Interviewer: Which surface does the binder cover? The target is a response regulator receiver protein from an unclassified Acidocella, possibly just one domain of it.

Target sequence: MPKKNKSISKSTPLRILIAEDMASIAHLLCDVLKETGYDVVGPVATCVDAAKLVASSQLDAALLDIHLTDGTSYSLAASLVAQNLPFAFMSGDGAGYLPPEFCDRPTIGKPMSFDALLKMVEMLCASSMAGSPESKKIGI

The starting design, an 84-residue minibinder: MRRRRGRRLRRAFRYKERELTIIAEYIEDGETPGDAFAYVRPPESDEDEDLQEFLQREPDEEFMRELRRPAIRVYLELRRRVAQ

The predicted pose of the binder on its target:
Amino acid sequence: MPKKNKSISKSTPLRILIAEDMASIAHLLCDVLKETGYDVVGPVATCVDAAKLVASSQLDAALLDIHLTDGTSYSLAASLVAQNLPFAFMSGDGAGYLPPEFCDRPTIGKPMSFDALLKMVEMLCASSMAGSPESKKIGI
Amino acid sequence: MRRRRGRRLRRAFRYKERELTIIAEYIEDGETPGDAFAYVRPPESDEDEDLQEFLQREPDEEFMRELRRPAIRVYLELRRRVAQ
């Protein structure tokens, strides 16, 4: 049994799920995030596999391609909303083509700028670390 | 006219018998916040090619795999310098 203590105060990288069905893009995104200091969960190419990882992993944020191998990611996105897990869509069509229930969700356009990716992940993770609406706790 | 200096990094990359130049460049369009980009330039080319486009079309999977992290590191180093 390795010496594993839950009370050990280690700086743990923030954990980002990537759901992207194009392997070359998925590997590139993973490497950018890893080299920046995040942990990557996945990448996965299907909604089914993404859902399994959401259920079995501690996640701080997710990046969801709208089109995955087994269909669109909208049902998965709805489950993340229900769990208050911050996420963004990755889309070649831009935010204007999202269903009404997701029209205000953050979106990264494709082809993806690495700077846009890193800024988006920073924003999503800031929301996750707050854990709840900040205006009531922090005072505006 | 604004001239950018020190906003470009270049690193030679060689793996087995292949080589190219990795380039990161910070580009600022006076009206929008600047952004950093990653490119490669094979030795027979006089034009930079976007890293993501290059990786999508490169048939040698081993070369792609070996290039990816060094190229990302050059990009991230430039990004750190300009974000300061």

Designer: It covers a target helix bearing L28, D31, V32 and E35, and a neighboring stretch from P111 to L118 that includes F114 and D115. The patch mixes hydrophobic and acidic side chains. Every structure and binding verdict here comes from computation, with nothing measured. Each variant is compared with the best design so far, the reference.

Interviewer: The first swap is L76K, in the binder's second helix. What does it do?

Designer: The leucine rests against target E35, and replacing it brings a predicted gain. Lysine forms a salt bridge with E35 and a hydrogen bond to its backbone, though binder R73 gives up its own bridge there. A positive charge probably suits this acidic neighbor better than a hydrocarbon does. This variant becomes the reference.

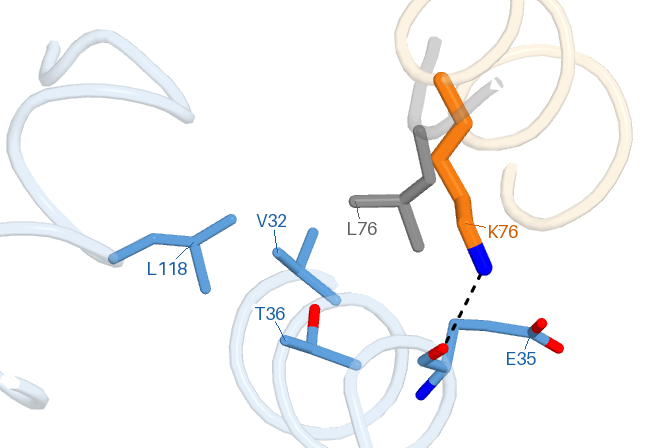
L76K near target V32, E35, T36 and L118, with the old side chain gray, the new one orange and target residues blue. Dashes in these pictures mark polar contacts in a single prediction; only those that persist from model to model count as bonds in the text.

Interviewer: What about D50N with Q52M?

Designer: Binder D50, in a loop, touches target P111. Q52, in the first helix, lies against target I25, L28 and P111 and hydrogen bonds to the M112 backbone. The pair is predicted to bind better. N50 stays on P111, while methionine trades the hydrogen bond for packing against M112 and keeps the other contacts. A flexible nonpolar chain plausibly suits this greasy spot, but the credit can't be divided. Both swaps are kept.

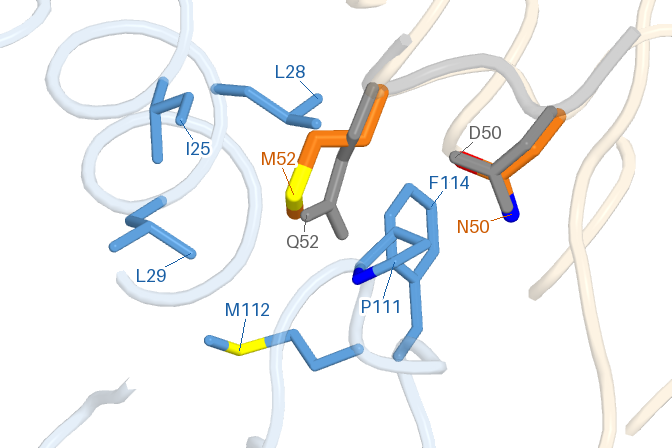
Q52M and D50N with target I25, L28, L29, P111, M112 and F114.

Interviewer: And N50K with R68Q?

Designer: N50 touches target P111, while R68, in the second helix, lies across target H27 and L28 and pairs with D31. The result is a large predicted loss. The variant has no reliable placement on the target, so I can't read new contacts or blame either swap. The reference stands.

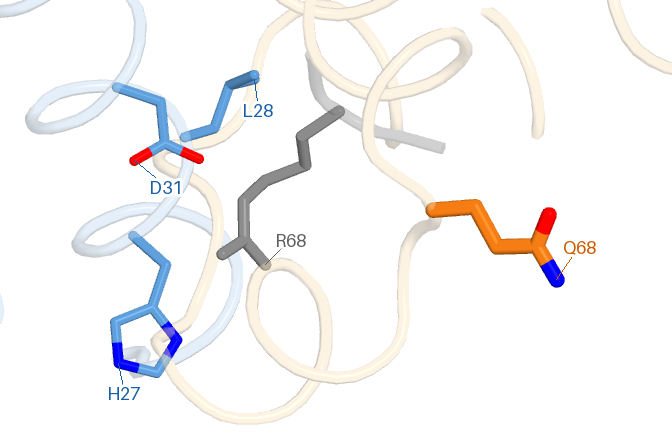
R68Q, laid onto the reference pose, with target H27, L28 and D31.

Interviewer: How does R4E fare?

Designer: R4 sits in a binder loop without lasting target contact, and the swap is predicted to be neutral. Glutamate makes no steady contact either, which is probably why reversing the charge matters so little. It isn't adopted.

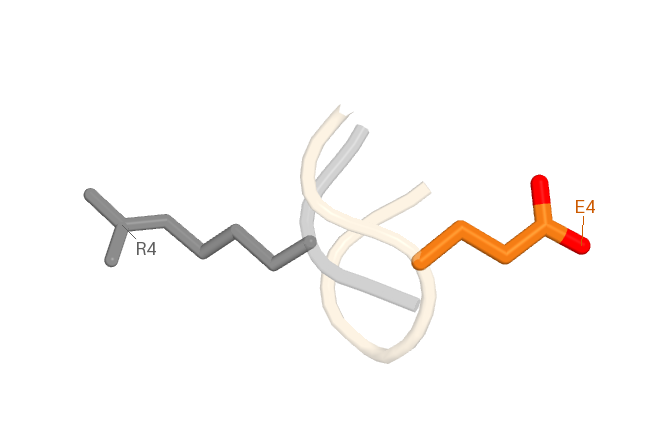
R4E, with no target residue close enough to draw.

Interviewer: What happens with E53D and R68E?

Designer: E53, in the binder's first helix, leans on target P111, and R68 has its contacts with H27, L28 and D31. Together the swaps are predicted to destabilize the complex severely. The shorter D53 only grazes P111. E68 still meets H27 and L28, even hydrogen bonding to H27, but puts a negative charge beside D31. Repulsion, lost packing or both could be responsible. Neither swap is kept.

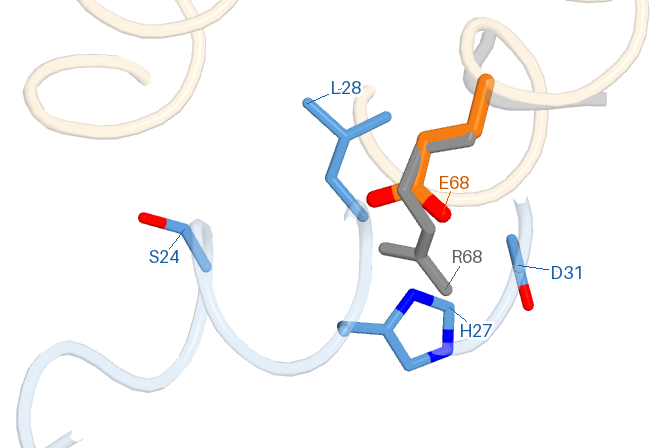
R68E with target S24, H27, L28 and D31.

Interviewer: Suppose we take M52L and Y75W.

Designer: M52 spans target I25, L28, P111 and M112. Y75, in the second helix, sits against target F114, D115 and L118 and hydrogen bonds to D115. This variant is far inferior by the score and is dropped. Leucine no longer reaches P111 or M112, and tryptophan picks up V32 but loses D115. Binder N50 also leaves P111. Methionine's reach and tyrosine's hydroxyl may each matter, though neither is tested alone.

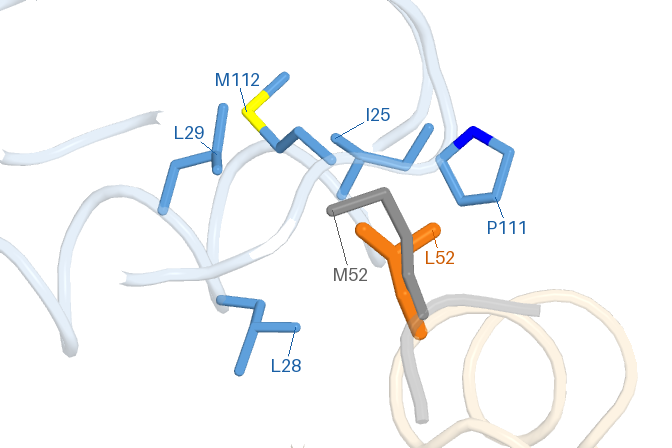
M52L with target I25, L28, L29, P111 and M112.

Interviewer: What does I72D do?

Designer: I72 points from the second helix toward target D31, V32, E35 and F114. Aspartate there is predicted to be strongly deleterious, and no dependable pose emerges. It likely removes hydrophobic packing while pushing a negative charge between acids. Isoleucine stays.

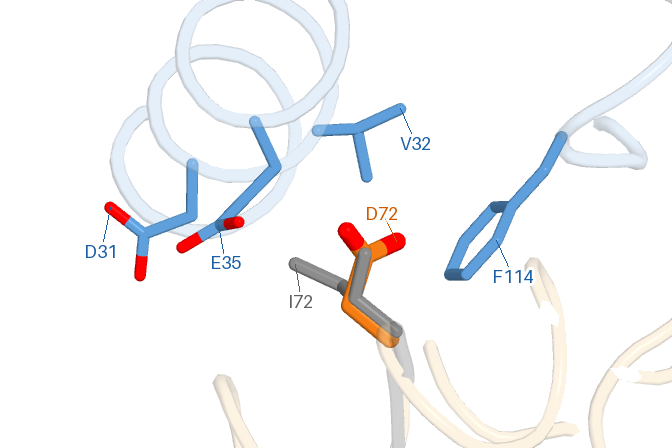
I72D, laid onto the reference pose, with target D31, V32, E35 and F114.

Interviewer: And A38P together with Q56N?

Designer: A38, on the binder's third strand, touches target F114, and Q56, in the first helix, touches target M22 and I25. Predicted binding is essentially unchanged. Proline still meets F114, and asparagine keeps M22 while losing I25, suggesting that this contact is dispensable. The reference remains.

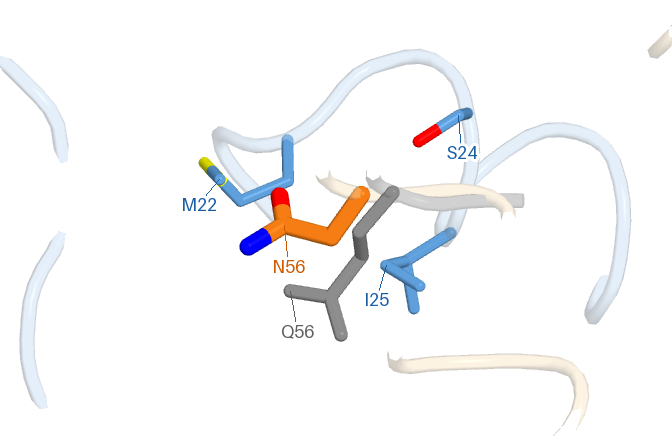
Q56N with target M22, S24 and I25.

Interviewer: What comes of R79S?

Designer: R79, in the second helix, makes a salt bridge with target D115. The variant is predicted to bind worse. Serine is short and uncharged and hardly reaches D115, so the missing bridge is the likely cause. Arginine is retained.

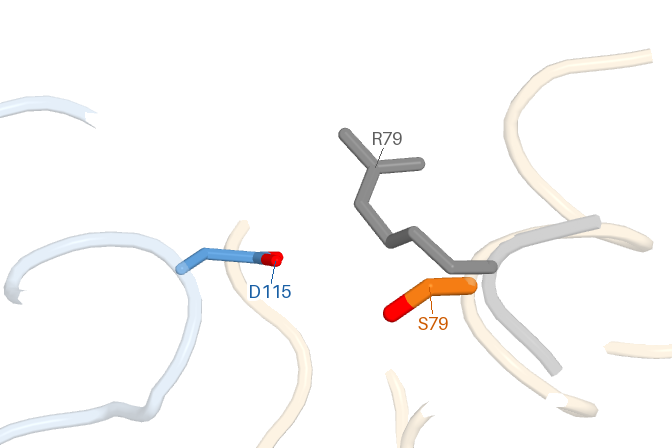
R79S with target D115.

Interviewer: How about D35E and A38I, both on the third strand?

Designer: Binder D35 pairs with target K119 but sits near the like-charged D115, while A38 touches target F114. These swaps are predicted to stabilize the complex. The binder's new E35 gives up K119, hydrogen bonds to target S113 and packs against S113 and D115. Isoleucine stays on F114. Extra length may let the acid find a better partner, and isoleucine may cover the ring more fully, but their effects aren't separated. This is the new reference.

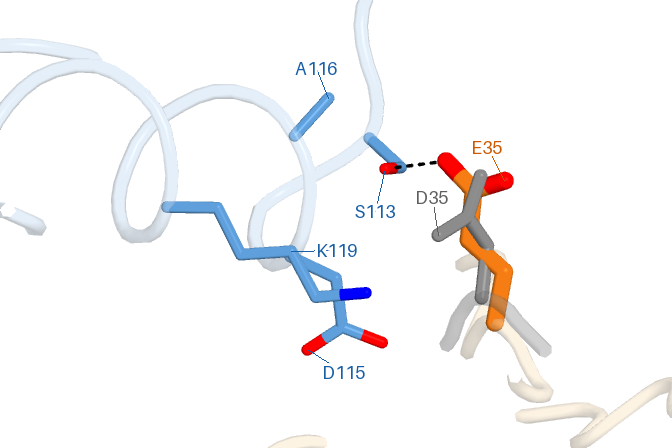
D35E with target S113, D115, A116 and K119.

Interviewer: What do you see for I38W with L55H?

Designer: I38 contacts target F114. L55, in the first helix, lies on target L28 and has a backbone hydrogen bond with S24. There is a heavy predicted loss, with no trustworthy docked arrangement. Tryptophan may be too bulky, or histidine too polar against L28. Both are discarded.

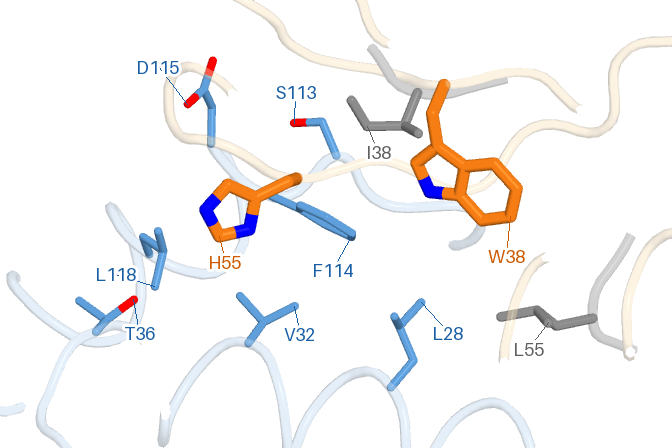
L55H and I38W, laid onto the reference pose, with target L28, V32, T36, S113, F114, D115 and L118.

Interviewer: And R79K?

Designer: Arginine holds the bridge to target D115, and the variant is level with the reference by the score. Lysine keeps both the bridge and the packing. Taken with serine, this suggests the position needs a long, positive side chain, and either will do. R79 stays.

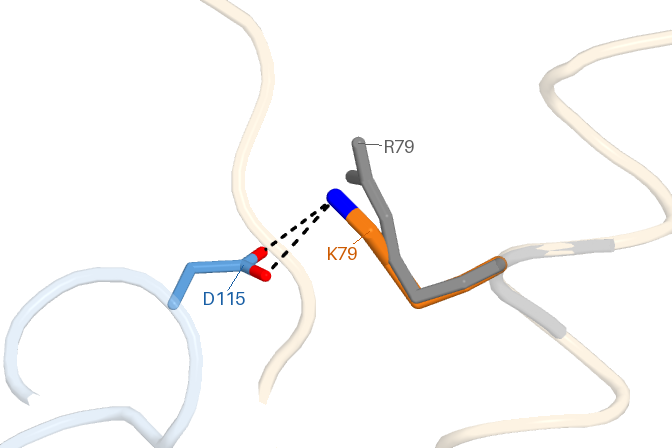
R79K with target D115.

Interviewer: Where do M52W and E53S lead?

Designer: M52 nestles among target I25, L28, P111 and M112, and E53 touches P111. The variant is predicted to bind much worse, and its position on the target is uncertain. A rigid indole might not fit where methionine does, though shortening E53 could contribute. We keep the reference.

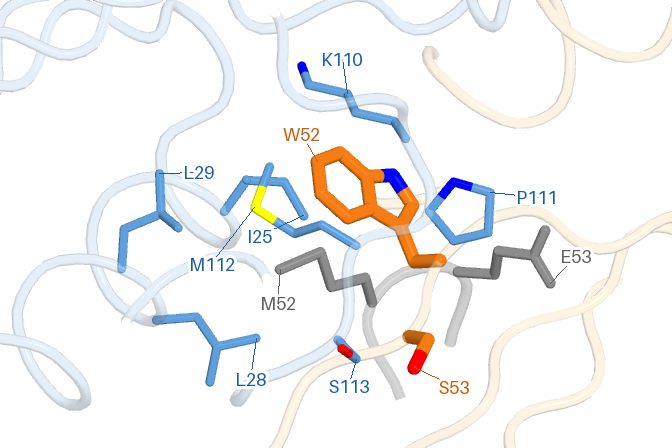
M52W and E53S, laid onto the reference pose, with target I25, L28, L29, K110, P111, M112 and S113.

Interviewer: What about R68G by itself?

Designer: Arginine covers target H27 and L28 and bridges to D31. Removing its side chain is predicted to be neutral, so the reference is unchanged. Glycine just brushes L28, and the contacts don't explain this tolerance. It does suggest that the earlier losses involving position 68 reflect the accompanying swaps or the residues introduced, more than the missing bridge.

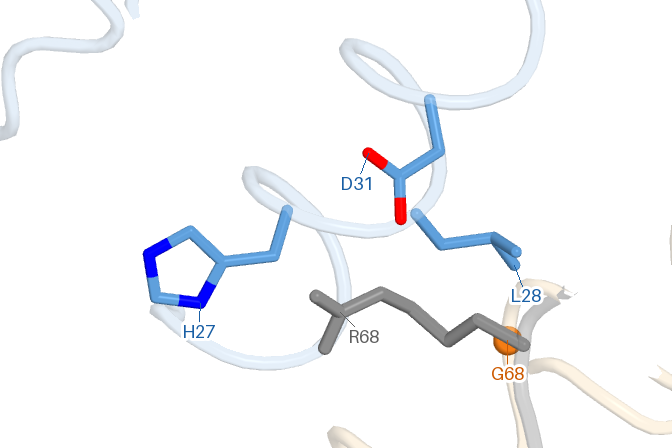
R68G with target H27, L28 and D31.

Interviewer: How do A36V and R69K turn out?

Designer: A36, on the third strand, has a backbone hydrogen bond with target D115, and R69, in the second helix, pairs with target E35. There is no real predicted gain or loss. Both interactions survive, presumably because valine offers the same backbone and lysine the same charge. Neither is carried forward.

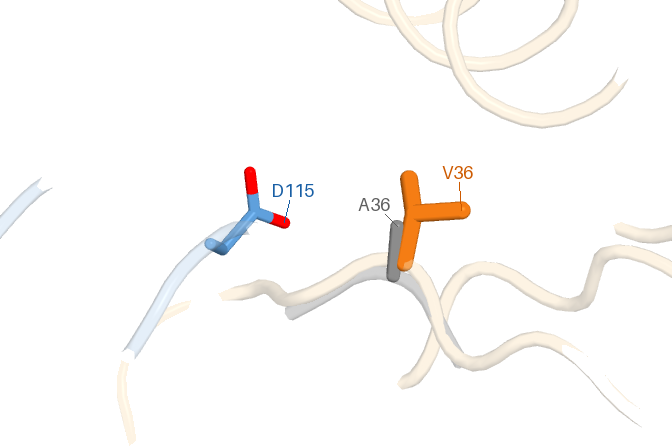
A36V with target D115.

Interviewer: And L51E with R69Y?

Designer: L51, in the first helix, packs against target L28 and F114, while R69 bridges to target E35. The combination is predicted to be highly deleterious and yields no convincing pose. Burying an acid against hydrophobic residues is probably costly, and tyrosine can't form a salt bridge, but either could dominate. Both are left out.

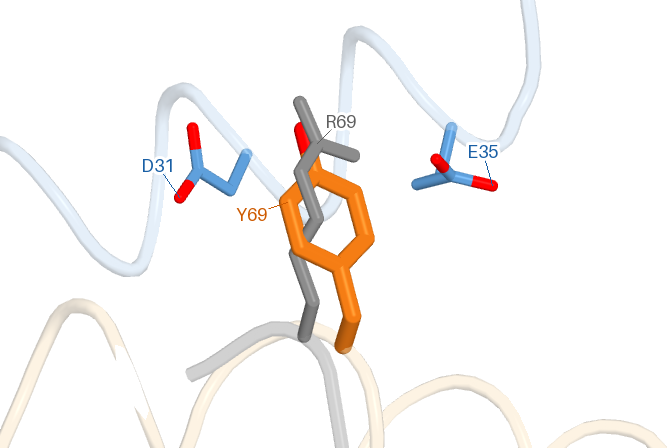
R69Y, laid onto the reference pose, with target D31 and E35.

Interviewer: Which design is best overall?

Designer: The one carrying L76K, D50N, Q52M, D35E and A38I. It is far superior to the start by the score, and its interface is predicted with confidence.

Final sequence: MRRRRGRRLRRAFRYKERELTIIAEYIEDGETPGEAFIYVRPPESDEDENLMEFLQREPDEEFMRELRRPAIRVYKELRRRVAQ

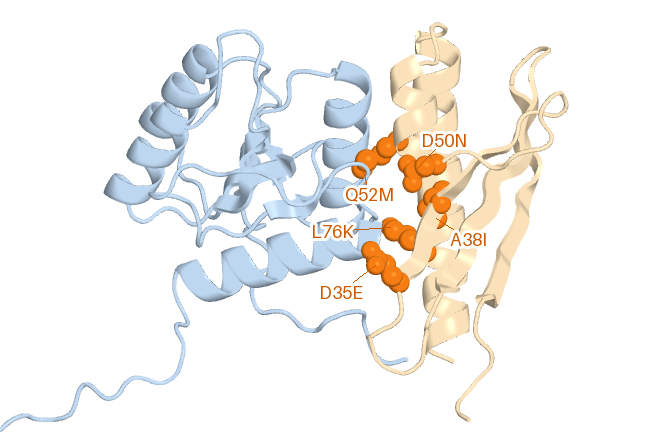
The final complex, with the target pale blue, the binder pale orange and side chains that differ from the start as orange spheres.

Interviewer: So what does this target want from a binder?

Designer: The predictions favor a hydrophobic center with polar partners around it. Binder I72, L51, L55 and I38 cover target L28, V32 and F114, flexible M52 reaches P111 and M112, and Y75 combines ring packing with a hydrogen bond to D115. At the edge, they favor lysine at binder 76 for target E35 and arginine or lysine at 79 for D115. The best design also has a positive residue at 69 and a glutamate at binder 35 reaching target S113, while R68 appears dispensable.

They argue against an acid at 72 or a short, uncharged residue at 79. On weaker evidence from paired swaps, they also discourage acids at 51 and 68, histidine at 55, leucine at 52, and tryptophan at 38, 52 or 75.